Mutating an antibody Fv against an Acidobacteriota metalloprotease

The target was a metalloprotease from unclassified Acidobacteriota, or possibly one domain of it: MRVRLERSGGFANIRRTFTADTKTLATVQGEELRHLVEAADLAHFPEEPTPRPGRPDRFYYRVTIEHERAERSITVAEDSAPEALQRLIDWVLRIAQG

The starting binder was an antibody Fv: VH: EVQLQQSGPELVKPGASVKMSCKASGYFFLDPVNHWVKQKPGQGLEWIGYIDQDDDIIKYNEKFKGKATLTSDKSSSTAYMELSSLTSEDSAVYYCARGFAMYYWGQGTLVTVSA VL: DIVMTQSPATLSVTPGDRVSLSCRASQSVSNYLHWYRQKSHESPRLLIKYASQSVSGIPSRFSGSGSGSDFTLSINSVEPEDVGVYYCQNLQGGPRTFGSGTKLEIK

Co-folded model of the target and the binder:
Amino acid sequence: MRVRLERSGGFANIRRTFTADTKTLATVQGEELRHLVEAADLAHFPEEPTPRPGRPDRFYYRVTIEHERAERSITVAEDSAPEALQRLIDWVLRIAQG
Amino acid sequence: EVQLQQSGPELVKPGASVKMSCKASGYFFLDPVNHWVKQKPGQGLEWIGYIDQDDDIIKYNEKFKGKATLTSDKSSSTAYMELSSLTSEDSAVYYCARGFAMYYWGQGTLVTVSA
Amino acid sequence: DIVMTQSPATLSVTPGDRVSLSCRASQSVSNYLHWYRQKSHESPRLLIKYASQSVSGIPSRFSGSGSGSDFTLSINSVEPEDVGVYYCQNLQGGPRTFGSGTKLEIK
């Protein structure tokens, strides 16, 4: 399983990508990631929700979950993410930074 | 919506083997892990193991090593469990469940071992 | 390895009652715990994920609390359709161990 975050928006509208992959993580970290993805329950989100226009001071995340057989993406404003999804985002940001 | 369809009931003799299937259908699986669970009549749930179709990792409950064999067919989204050397203790309903944390469940396969 | 102990084994209630079902782990499982209901002749249905998180399509009368080794499922107003066996399940580490179940009956 691979989780890819694309952060965009903000004043400068700079795009950055962060990745976590169970194939390269230690076993315990890979299990944490899989639990966080399950808890976020992305299957019940609208696929590719339309961002609301006119908020240049907000950061947005495009969250992509990849398996060998399937891929799903959603987009959420940083301040509008449900708690379970925010935990996944925060975890991936922490792991990708080192 | 994700649905799991299991193969039909089996009536088998002691010492035989049985192979059952669990086919997943629906738009999206975030985690292609298939679990198997045993439930004897009037008893609780007992986890057998799982197979991860993404990396082909298989994990067993130690109690079921040598009894159960888990396989899968990625192209048809079907998981299989074979039970060998059947005894009356193997008579049960066997469930499949999908997701790393077992979110989706099949309807169960009844196995009856009778002389 | 982790033993999940549920109590009581059977609970007889009147519709409208508030009830609490207990689940205790033999060692800490953090919040990696699910609650299921199994109605007669049906497969288990997930009610509460990760100790306290709601599940889509499950009535709001169901709630979960606890962390570590001591967990509670609450039903704030029991309905006749809630008859069944309730299981807790450990999700931490290797085995996906189930508790022995609590049978909920209507008087």

The site comprised a largely helical, acidic stretch from Glu31 to His44, the strands and loop from Ile65 to Arg72, and a few other loop residues, including Met1. Below, binder residues carry HC (heavy chain) or LC (light chain), and unprefixed residues belong to the target. Numbering is sequential along each chain.

All structures and outcomes were computed, with each verdict resting on a predicted interface's score rather than an experiment. Each round mutated the best design so far, called the reference, and was compared with it.

Round 1 made HC F100L in CDR-H3. The phenylalanine had rested against Glu31, Arg34 and His35, with its backbone hydrogen-bonded to Glu38. The variant was far inferior by the score and was dropped. Leucine touched Arg34, His35 and Glu38 but lost the Glu31 contact and the hydrogen bond. New contacts elsewhere, including a salt bridge from LC Arg96 to Glu31, did not compensate. A broad, flat ring probably covered this helix face better than a branched side chain.

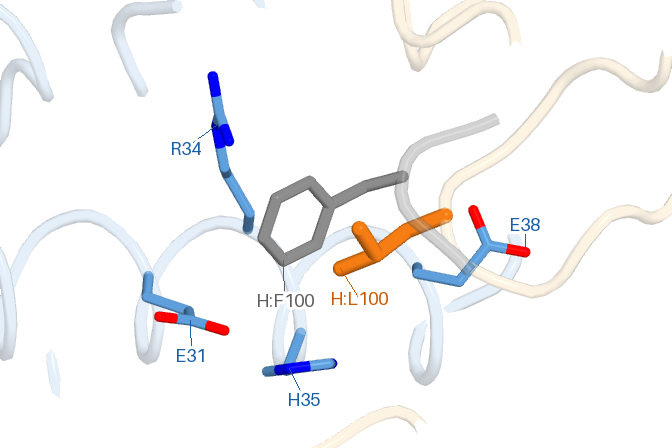
HC F100L beside Glu31, Arg34, His35 and Glu38, with the old side chain gray, the new one orange and target residues blue. Dashes in these pictures mark polar contacts in a single prediction; the description keeps to bonds found in a majority of the models.

Round 2 combined HC F28H/D54Q. HC Phe28 had leaned on Arg72, while HC Asp54 had touched His67 and hydrogen-bonded to the backbones of Met1 and Glu68, close to the latter's negative charge. A weaker binder was predicted, so the reference stayed. The new histidine found no steady partner, and the glutamine traded the backbone bonds for one to His67. HC Phe29 gained contacts nearby, but HC Phe100 lost its bond to Glu38. Either mutation could have been responsible.

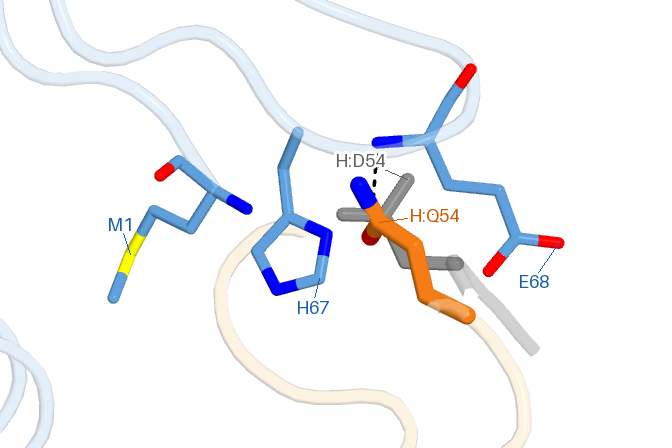
HC D54Q with Met1, His67 and Glu68.

Round 3 tried HC D54N/Y103D, changing the same aspartate and a CDR-H3 tyrosine that had only grazed Glu38, Asp41 and His44. By the score this pair was far inferior, and it was discarded. The Fv could not be placed reliably, leaving no contacts to interpret. A new carboxylate near Glu38 and Asp41 may have been repelled, though the two mutations were not separated.

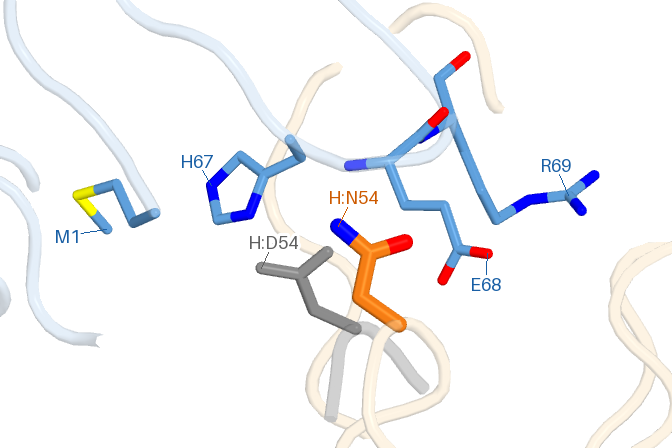
HC D54N laid onto the reference pose, with Met1, His67, Glu68 and Arg69.

Round 4 turned to CDR-L2 with LC Y50D/S56L. LC Tyr50 had hydrogen-bonded to both the side chain and backbone of His35 and lain against His35, Glu38 and Ala39. LC Ser56 had just reached His44. The variant was expected to be a weaker binder and was not kept. The aspartate only brushed His35 and Ala39, while the leucine settled against His44. Replacing a well-seated ring with a short acid beside Glu38 seemed the likelier cost.

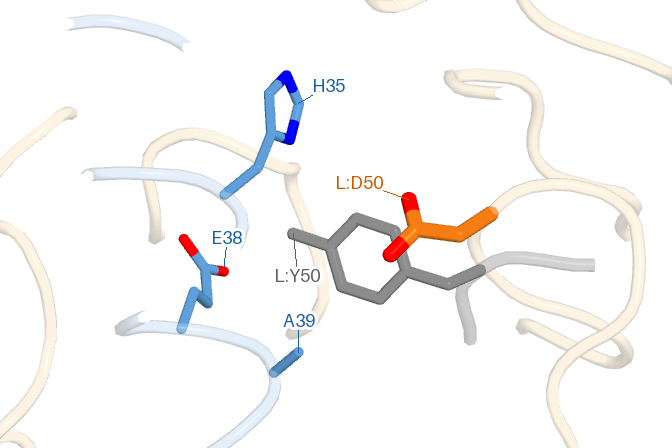
LC Y50D with His35, Glu38 and Ala39.

Round 5 made HC F28W, enlarging the CDR-H1 ring that had rested on Arg72. The score was essentially level, and the reference stood. Tryptophan lay against Arg69 instead, and HC Phe29 took over Arg72. The loop apparently had more than one way to set an aromatic ring against these arginines.

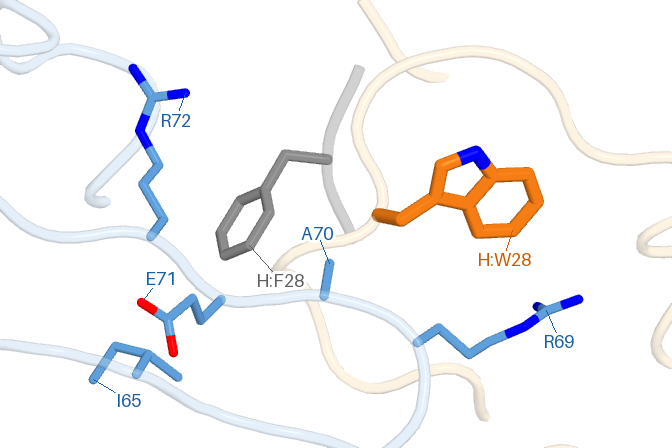
HC F28W with Ile65, Arg69, Ala70, Glu71 and Arg72.

In round 6, HC Y27D replaced a tyrosine that had made only glancing contact with Arg72. Predicted binding hardly changed, and the mutation was not adopted. The aspartate had no steady contact with the target, suggesting that this position was too peripheral for either ring or charge to matter much.

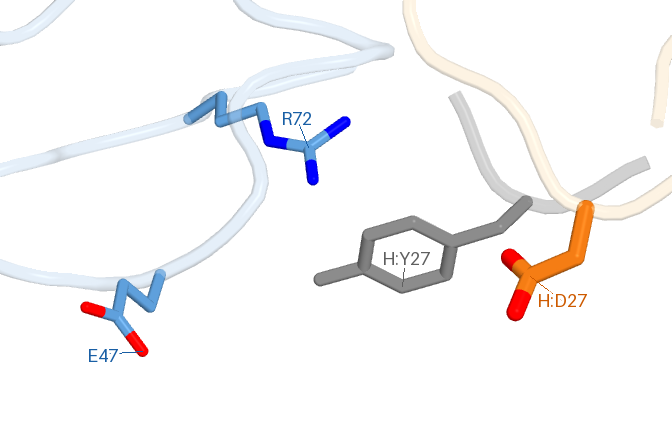
HC Y27D with Glu47 and Arg72.

Round 7 paired HC L30Y/A101R. HC Leu30 had nestled among Val37, Leu42, Ile65 and Arg72, with a backbone hydrogen bond to His67, and HC Ala101 had sat against Glu38. The result was expected to be a much weaker binder and was rejected. No dependable binding geometry emerged. Both mutations added bulk where the Fv already met the target, so crowding at either position was plausible, even with arginine's charge complementing Glu38.

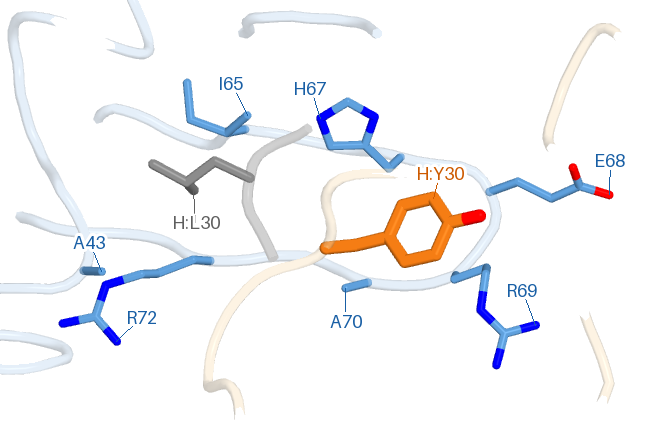
HC L30Y laid onto the reference pose, with target residues including Ala43, Ile65, His67 and Arg72.

Round 8 introduced HC D52S/F100E. HC Asp52 had formed a salt bridge with Arg34, which HC Phe100 had covered along with Glu31 and His35. The score put this variant far below the reference, which was retained. Its position on the target was too uncertain to read. Removing the salt bridge and putting an acid near Glu31 and Glu38 could each have spoiled the charge match.

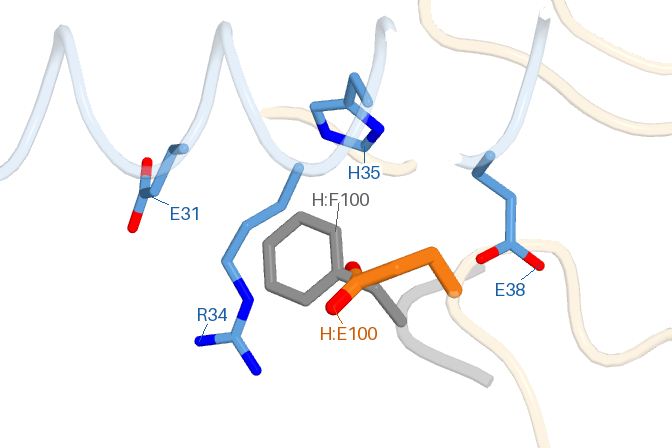
HC F100E laid onto the reference pose, with Glu31, Arg34, His35 and Glu38.

Round 9 made HC G99A, at a CDR-H3 glycine that had scarcely touched Glu38. It was neither superior nor inferior by the score, and glycine stayed. Alanine made no steady contact, although elsewhere HC Asp54 met Glu68 and LC Gln53 met Ala39. There seemed to be room for a methyl group, but nothing for it to engage.

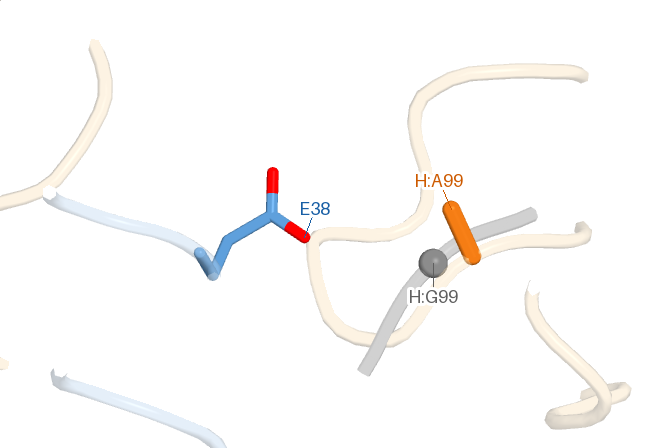
HC G99A beside Glu38.

Round 10 tested LC Y50F, removing only the hydroxyl from the tyrosine that had hydrogen-bonded to His35 and covered Glu38 and Ala39. A far weaker binder was predicted, and the mutation was dropped. The complex could not be modelled with confidence. Together with round 4, this suggested that the hydroxyl's bonds to His35 helped anchor the light chain. The contacts did not explain why this milder change cost more than the pair containing aspartate.

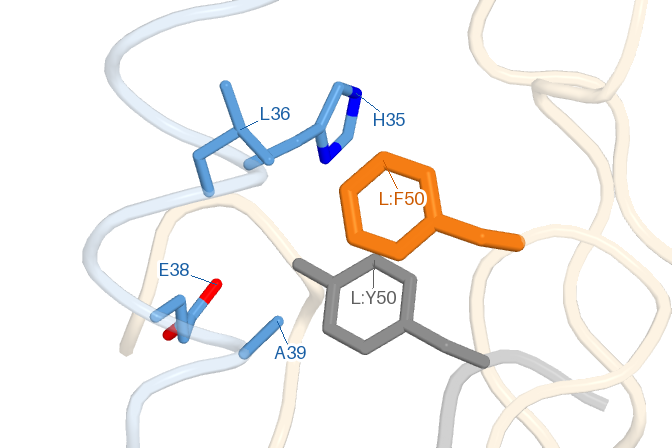
LC Y50F with His35, Leu36, Glu38 and Ala39.

Round 11 placed LC G93L in CDR-L3, where glycine had lightly brushed Glu31. The variant proved inferior by the score and was set aside. Leucine did press against Glu31, and LC Arg96 gained a salt bridge to it, but HC Arg98 came near the like-charged Arg69. That repulsion, or the loss of glycine's backbone freedom, may have outweighed the added contact.

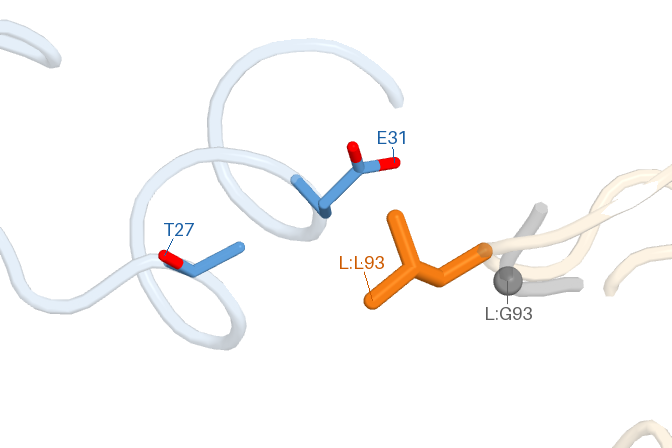
LC G93L with Thr27 and Glu31.

Round 12 made LC L91S, also in CDR-L3. The leucine's contact had been a hydrogen bond from its backbone to His35. This variant was superior by the score and became the reference. Serine kept that bond, and the differences appeared elsewhere: HC Tyr50 hydrogen-bonded to Glu31, HC Phe29 met Arg72 and HC Asp54 met Glu68, while HC Lys74 lost its backbone bond to Arg69. The benefit was probably indirect, with a smaller side chain letting the Fv settle differently.

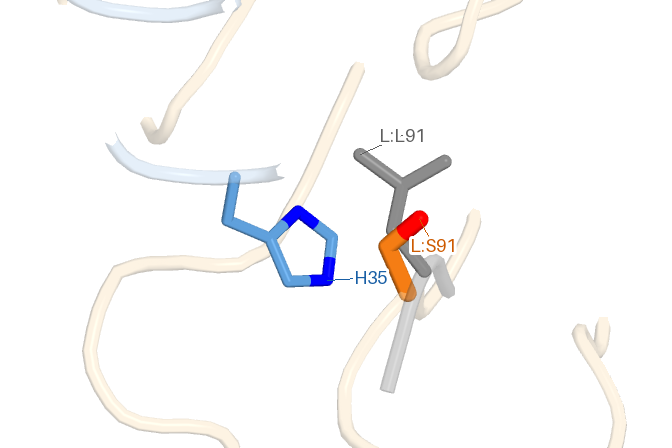
LC L91S beside His35.

Round 13 added HC G99A/LC N31F to the new reference. The glycine had been at the edge of contact with Glu38, as had the CDR-L1 asparagine with Arg87. Binding was expected to be weaker, and neither mutation was carried forward. The new ring lay against Arg87, while alanine still only skimmed Glu38. HC Ala101 gained a backbone bond to Glu38, and HC Phe100 lost its packing there. Since HC G99A alone had been neutral, LC N31F was the likelier cause, although that earlier test used a different reference.

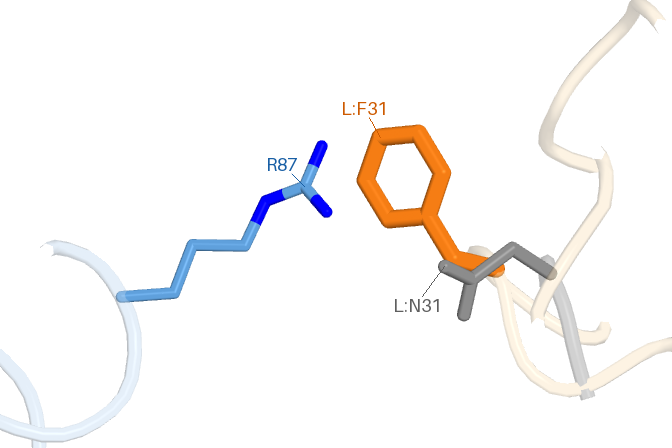
LC N31F beside Arg87.

Round 14 combined HC G99S/LC R96K, changing the same glycine near Glu38 and a CDR-L3 arginine that had formed a salt bridge with Glu31. The variant was expected to be a stronger binder, and both mutations joined LC L91S in the reference. Serine hydrogen-bonded to Glu38, and lysine preserved the salt bridge. In CDR-H1, HC Phe28 reached Ala70, HC Leu30 touched Leu42, and HC Phe29 exchanged its Arg72 contact for a backbone bond to His67. A small hydroxyl plausibly gave Glu38 a partner that alanine could not, but the serine's contribution was not separated from the lysine's.

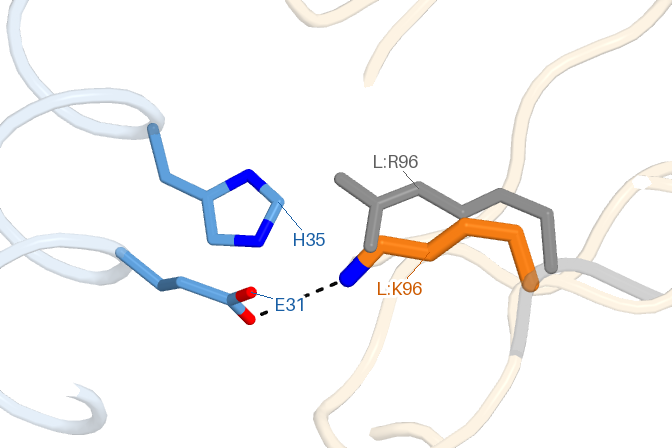
LC R96K with Glu31 and His35.

Round 15 tried HC I57L/F100L. HC Ile57 in CDR-H2 had touched Thr22, and HC Phe100 still lay across Glu31, Arg34 and His35. The pair was far inferior by the score, leaving the reference in place. HC Leu57 moved to Thr27, and HC Leu100 kept the backbone bond to Glu38 but missed Glu31. HC Leu30 and HC Asp31 also lost some packing. The resemblance to round 1 pointed to the missing ring, without clearing HC I57L.

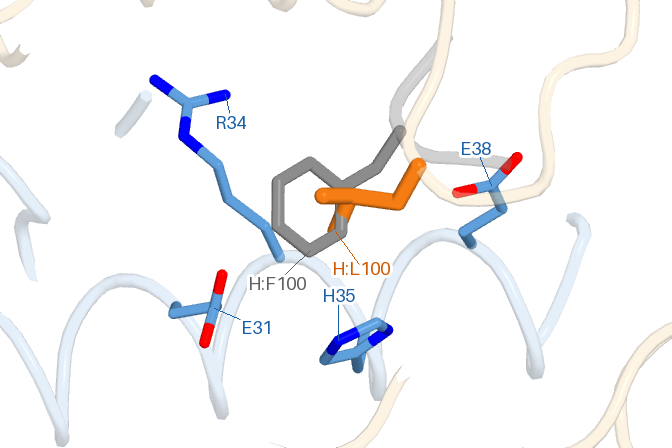
HC F100L with Glu31, Arg34, His35 and Glu38.

Round 16 made HC S99D/F100V, replacing the serine bonded to Glu38 and the neighbouring ring over Glu31, Arg34 and His35. The prediction was for a much weaker binder, and the pair was rejected. Aspartate put a negative charge next to Glu38. Valine touched Arg34, His35 and Glu38 but lost Glu31 and the backbone bond, while HC Leu30 came away from Leu42, Ala43 and Ile65. Repulsion and poorer coverage of the helix may both have contributed.

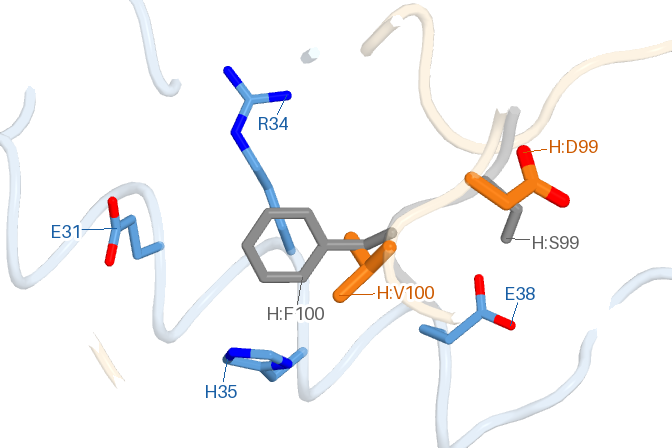
HC S99D/F100V with Glu31, Arg34, His35 and Glu38.

The best design overall came from round 14 and carried HC G99S and LC L91S/R96K. It was far superior to the start by the score, and its interface was predicted with moderate confidence.

Its sequence was: VH: EVQLQQSGPELVKPGASVKMSCKASGYFFLDPVNHWVKQKPGQGLEWIGYIDQDDDIIKYNEKFKGKATLTSDKSSSTAYMELSSLTSEDSAVYYCARSFAMYYWGQGTLVTVSA VL: DIVMTQSPATLSVTPGDRVSLSCRASQSVSNYLHWYRQKSHESPRLLIKYASQSVSGIPSRFSGSGSGSDFTLSINSVEPEDVGVYYCQNSQGGPKTFGSGTKLEIK

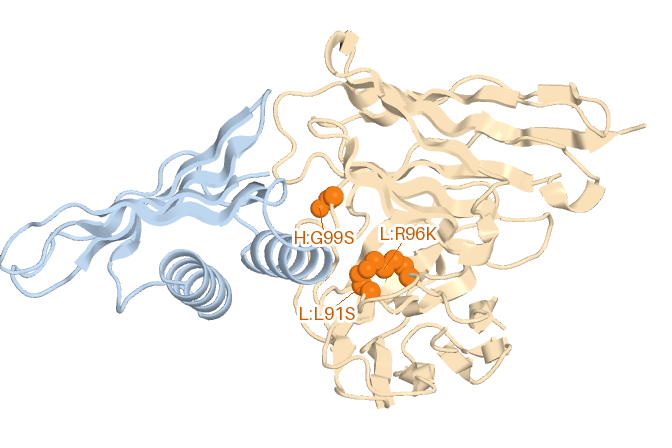
The whole final complex, with the target pale blue, the binder pale orange and side chains that differ from the start as orange spheres.

Against this target, the predictions favored aromatic side chains on the helix: phenylalanine at HC 100 across Glu31, Arg34 and His35, and tyrosine at LC 50, with its hydroxyl available to His35. The best model also set HC Leu30 against the hydrophobic patch around Leu42 and Ile65 and matched the surrounding charges. HC Asp31 and HC Asp52 faced Arg34, HC Asp54 engaged the His67 to Arg69 turn, and lysines met Glu31, Glu38, Asp41 and Glu68, though none of these positions was tested alone. Serine was preferred to leucine at LC 91, and a small hydrogen-bond donor at HC 99 was favored together with lysine at LC 96.

HC 27 tolerated an acid and HC 28 a larger ring, without gain. The predictions argued against losing the HC 100 ring or the LC 50 hydroxyl, and against bulk at LC 93. On the less direct evidence of paired mutations, they also disfavored new acids near Glu31, Glu38 and Asp41, and larger side chains at HC 30, HC 101 or LC 31.